Swapping residues in a nanobody against a DUF2132 protein

The starting design is a 121-residue nanobody that sets all three of its binding loops, CDR1 to CDR3, against a DUF2132 domain-containing protein from Candidatus Nitrospira nitrificans.

Target sequence, possibly one domain of the protein: MNQPRSMTHPRDPLHGMTLETIITTLVARHGWAKLGARVPIRCFRHHPTIRSSLTFLRKTPWARKRVEQMFIAELP

Starting nanobody: EVQLVESGGGLVQAGGSLRLSCAASGRTFDLYAMGWFRQAPGKERTFVARISWSGRFTYYADSVKGRFTISRDNAKNTVYLQMNSLKPEDTAIYYCAAIDLDDNYRLSYYWGQGTQVTVSS

Numbering is sequential along each chain and follows no antibody scheme. CDR1 lies against the target's helical K65, R66 and Q69, while CDR2 reaches its R38 and the end of its chain around L75. CDR3 spreads from the target's N-terminal loop across a largely nonpolar patch at M17, L19 and I22 to E68 and I72. However plausible, the structures and binding effects described here are computed predictions, not measurements. Each mutant is built on the running best, initially this design, and compared with it.

R50W, in CDR2, scores far below the starting design. The arginine rests against the target's L75 and hydrogen-bonds to its backbone. Tryptophan is rigid and probably cannot offer a donor in the same place, although the mutant has no reliable modelled position in which to check this.

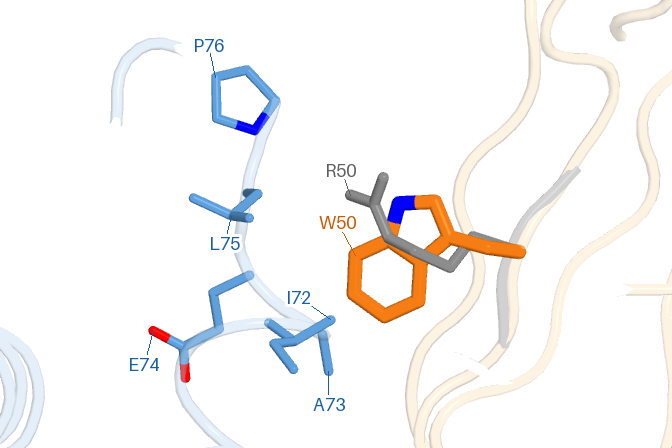
R50W overlaid on the earlier pose near target I72, A73 and L75, with the old side chain gray, the new one orange and target residues blue. The close-ups each come from a single predicted structure, whose polar contacts are dashed; only those that persist from model to model count as bonds in the text.

With W53Y/I99T, predicted affinity is much lower. W53 in CDR2 lies against target R66 and Q69, while I99 in CDR3 touches target I72 and makes a backbone hydrogen bond to Q69. Both swaps reduce nonpolar surface, which may be why no convincing complex emerges, but their effects cannot be separated.

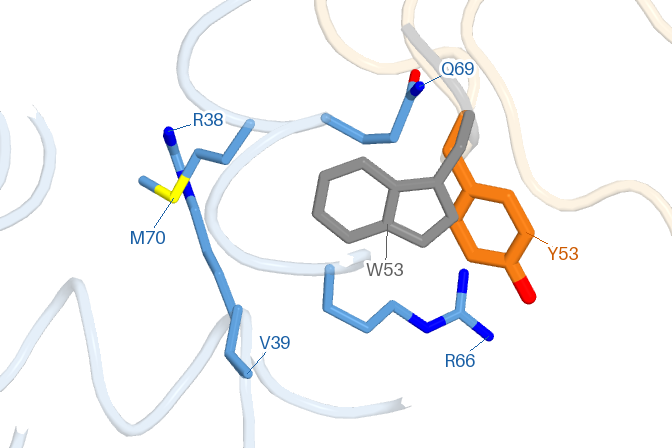
W53Y overlaid on the earlier pose, beside target R66, Q69 and M70.

The CDR3 mutant Y105E is expected to be a far weaker binder. The tyrosine covers target M17, L19, I22 and E68 and hydrogen-bonds to E68. The mutant's placement is uncertain, but glutamate would plausibly leave the nonpolar patch uncovered and repel E68.

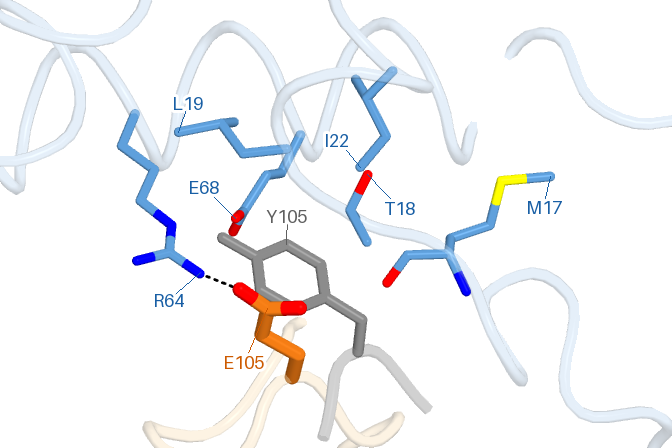
Y105E among target M17, L19, I22 and E68.

Back in CDR2, R50Y scores far below the running best and finds no dependable pose. Tyrosine has a hydroxyl to offer the backbone of target L75, yet fares as tryptophan does. Arginine's flexible reach and positive charge probably suit backbone carbonyls better than either ring.

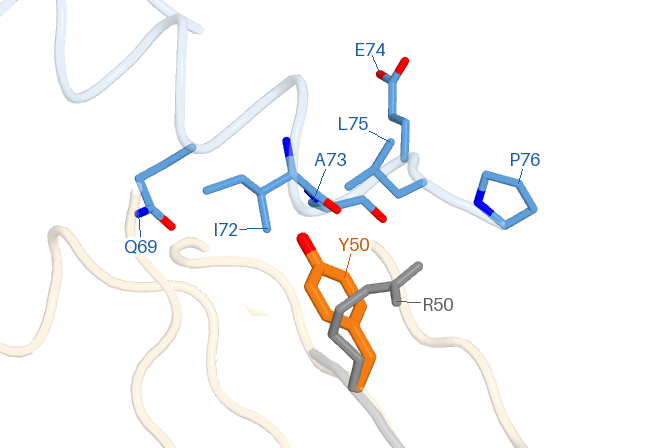
R50Y overlaid on the earlier pose, facing target I72 through P76.

Predicted affinity is lower for Y32K, in CDR1. The tyrosine only grazes target Q69, and the mutant cannot be placed with confidence, so contacts explain little. Repulsion between the new lysine and nearby target K65 is one possibility.

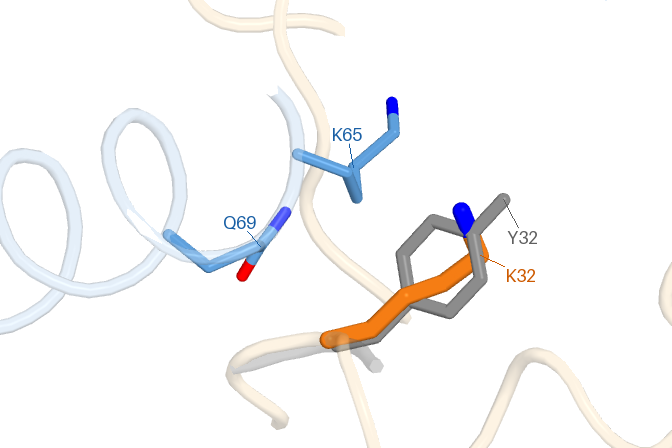
Y32K overlaid on the earlier pose, with target K65 and Q69.

Y110F, in CDR3, scores about level with the running best and is not kept. The tyrosine leans on target P4, whereas phenylalanine just brushes Q3, and the binder's R106 loses its hydrogen bond to target H15. Neither the hydroxyl nor those contacts appear essential.

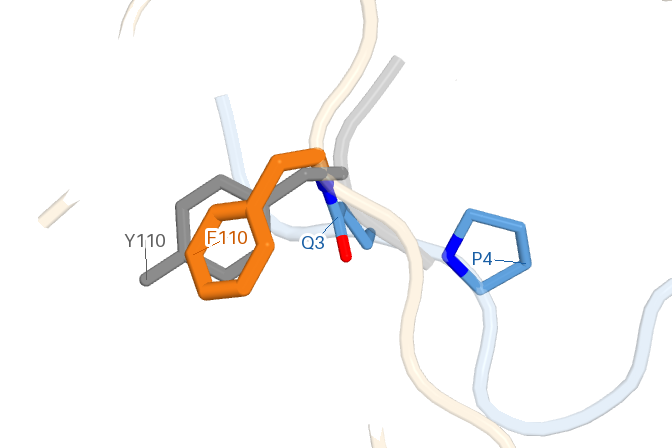
Y110F next to target Q3 and P4.

L31T/L107P is expected to be a much weaker binder. L31 in CDR1 sits against target K65 and R66, and L107 in CDR3 against target H9, L14 and L75. No trustworthy pose remains. Proline could both remove packing and distort CDR3, but this pair alone cannot show which swap is responsible.

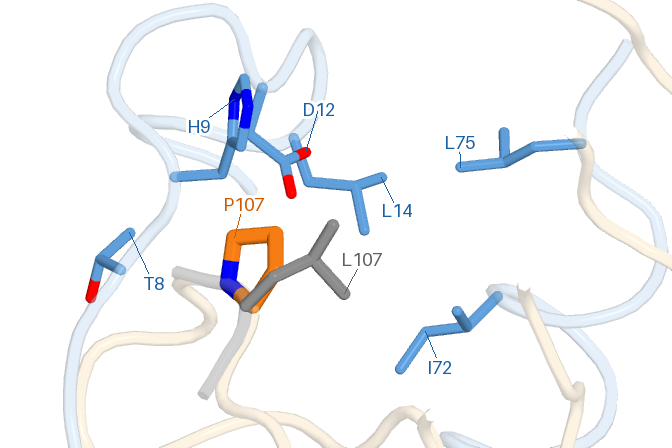
L107P among target H9, L14 and L75.

Y59R, in CDR2, has higher predicted affinity and becomes the running best. The tyrosine contacts target A73 and E74, hydrogen-bonding to the A73 backbone. Arginine reaches farther along, bonding to the backbone of L75 and resting on P76, while the binder's L107 gains a backbone hydrogen bond to target S6. A long, positive donor seems to suit the carbonyls at this end of the target.

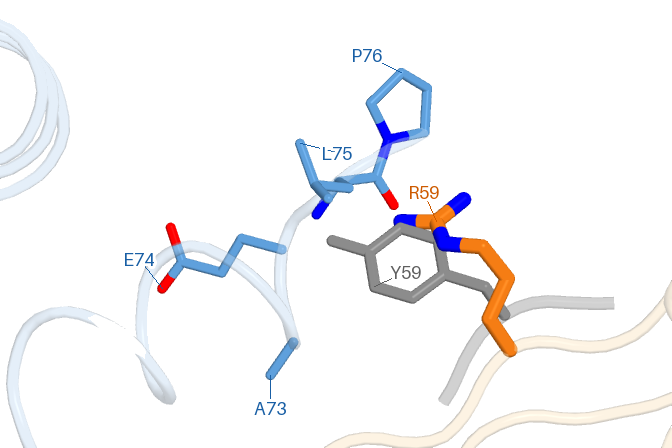
Y59R alongside target A73, E74, L75 and P76.

W53F leaves predicted affinity about the same and is not carried forward. Phenylalanine covers target R66 and Q69 as tryptophan does, suggesting that the larger ring is unnecessary. Elsewhere, the binder's R106 gains a salt bridge to target D12, and L107 loses its bond to target S6.

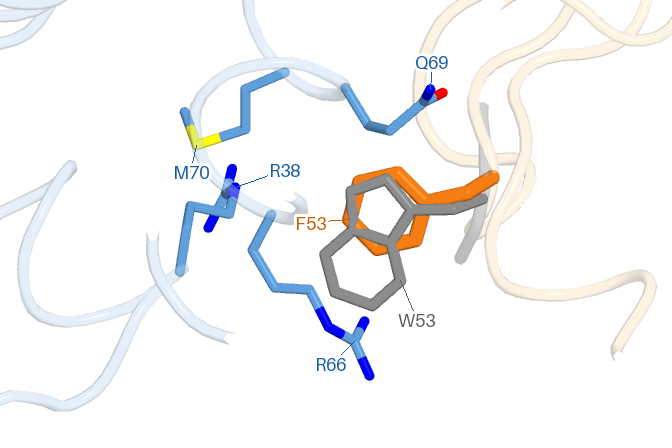
W53F with target R38, R66, Q69 and M70.

The CDR3 swap S108R scores on a par with the running best, which stays in place. Serine lightly touches target R5 and S6, and arginine finds no lasting partner, so its length seems to add nothing. Binder L107's bond to target S6 and Y110's contact with target P4 disappear at no evident cost.

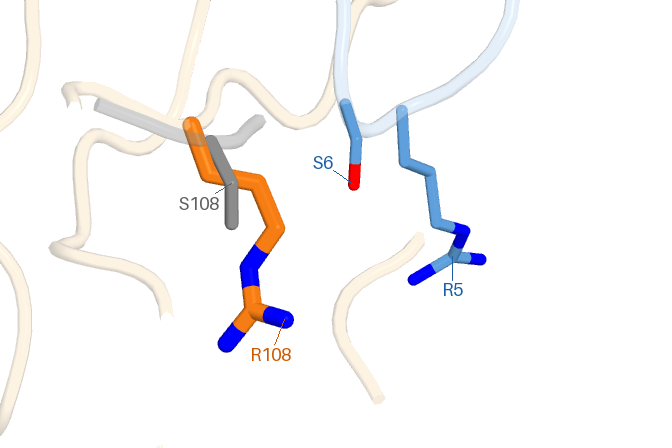
S108R near target R5 and S6.

For D102Q, also in CDR3, predicted affinity is far lower. The aspartate hardly meets target S6, so direct contacts do not explain why the mutant lacks a credible pose. It may help shape the loop, or its charge may complement the target's basic residues.

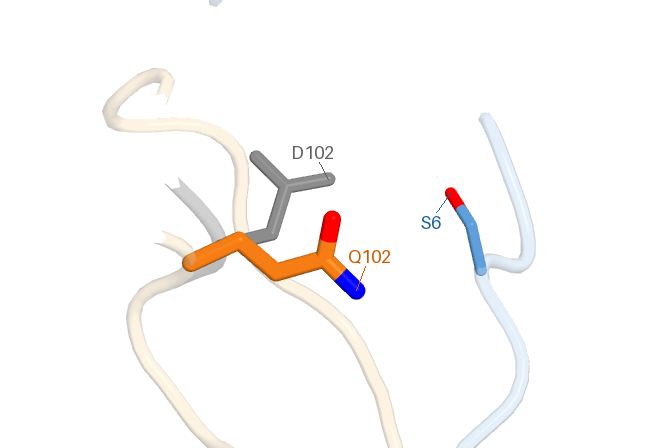
D102Q overlaid on the earlier pose, near target S6.

R50S/Y105T scores far below the running best. In that design, R50 bonds to the backbone of target A73 and L75, and Y105 spans the target's patch around L19. Serine and threonine are probably too short for these jobs, but the mutant's position is unresolved and the loss cannot be divided between them.

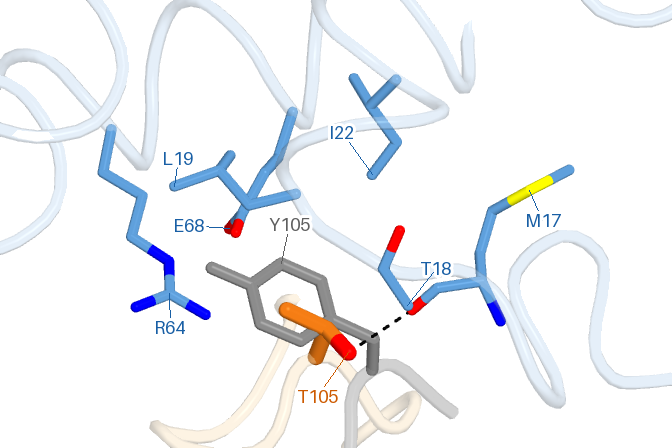
Y105T facing target M17, L19, I22 and E68.

Y105L is expected to be a weaker binder. Leucine keeps contact with target M17, L19 and I22 and adds T18, but gives up the packing and hydrogen bond with E68. The binder's L107 also loses its bond to target S6. Nonpolar bulk apparently does part of tyrosine's job, while the ring and hydroxyl supply the rest.

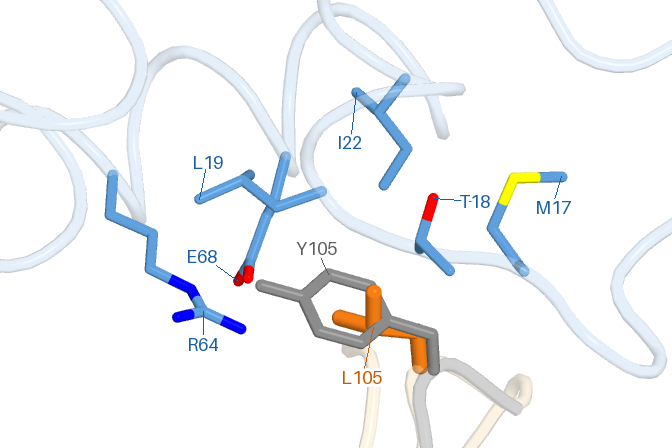
Y105L beside target M17, T18, L19, I22 and E68.

L31T/W53L scores above the running best and replaces it. L31 by now only skims target K65, R66 and Q69, and threonine stays similarly peripheral. L53 keeps contact with target Q69 but leaves R66. The binder's R50 gains packing on target I72 and A73, and L107 on target P13. Lost are the backbone bonds from binder D30 to target R66 and from L107 to target S6, along with Y109's contact with target M7.

Smaller side chains may let the nanobody settle differently, though neither swap can take the credit alone. Since L31T is tolerated here, L107P becomes the likelier cause of the earlier drop.

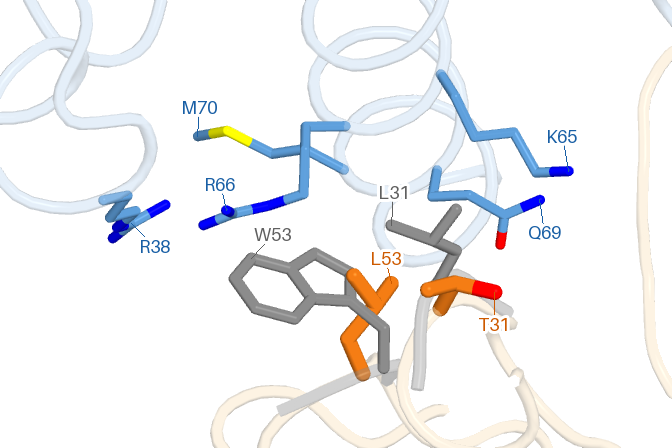
W53L and L31T with target K65, R66 and Q69.

Predicted affinity is higher with F57V, in CDR2, and this swap joins the running best. Phenylalanine presses on target R38, whereas valine only brushes A73. The binder's R59 also loses contact with target P76, and Y109 with target H9. These losses do not explain the gain, though a smaller residue may ease crowding.

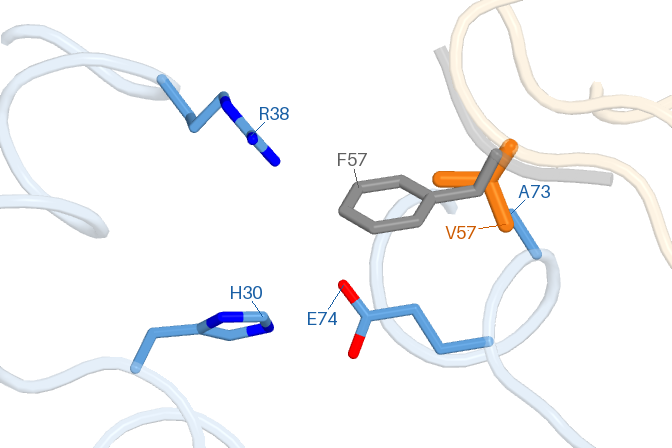
F57V near target R38, A73 and E74.

I99T/L101P, in CDR3, is expected to be a far weaker binder. Both original side chains lie on target I72, with L101 also touching E68 and I99 making a backbone bond to Q69. The mutant has no well-defined pose. Lost nonpolar contact or a proline-constrained backbone could be responsible. I99T appears in two sharply lower pairs but is never tested alone.

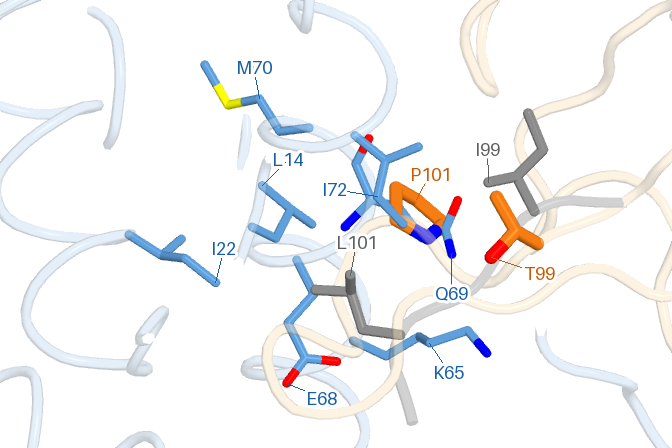
L101P and I99T overlaid on the earlier pose, with target E68, Q69 and I72.

The best design overall carries L31T/W53L/F57V/Y59R. Its predicted affinity is far higher than the starting design's, and its interface is modelled with moderate confidence.

Final nanobody: EVQLVESGGGLVQAGGSLRLSCAASGRTFDTYAMGWFRQAPGKERTFVARISLSGRVTRYADSVKGRFTISRDNAKNTVYLQMNSLKPEDTAIYYCAAIDLDDNYRLSYYWGQGTQVTVSS

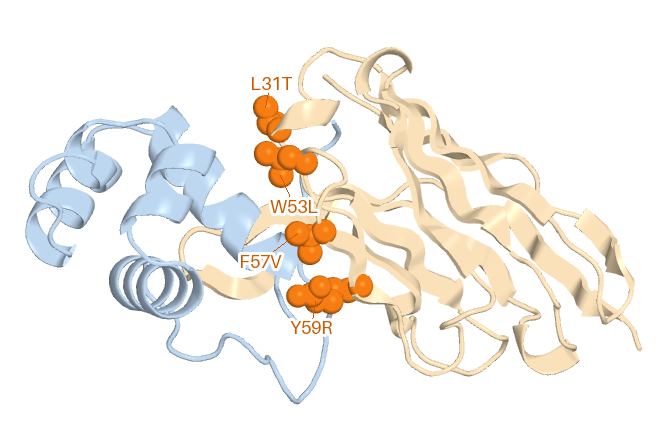
The whole final complex, with the target pale blue, the binder pale orange and the side chains changed from the start as orange spheres.

Against this target, the predictions favor a binder with arginine at 50, bonding to the backbone of target I72, A73 and L75, and tyrosine at 105, covering the patch around target L19 while bonding to E68. They also favor keeping nonpolar I99 and L101 on target I72, and L107 on target L14 and L75, although that evidence comes from paired swaps. Around this core, binder A33 and I99 make backbone bonds to target Q69, while D100 and R106, neither of them swapped, form salt bridges with target K65 and D12 respectively.

At the edges, the predictions prefer threonine at 31 together with leucine at 53, a small valine at 57, and arginine at 59, even though R59 is not among the final design's main contacts. They disfavor rings at 50, leucine and especially glutamate at 105, and probably proline at 101 or 107. They also favor leaving Y32 and D102 in place, since a residue that scarcely touches the target can still be costly to swap.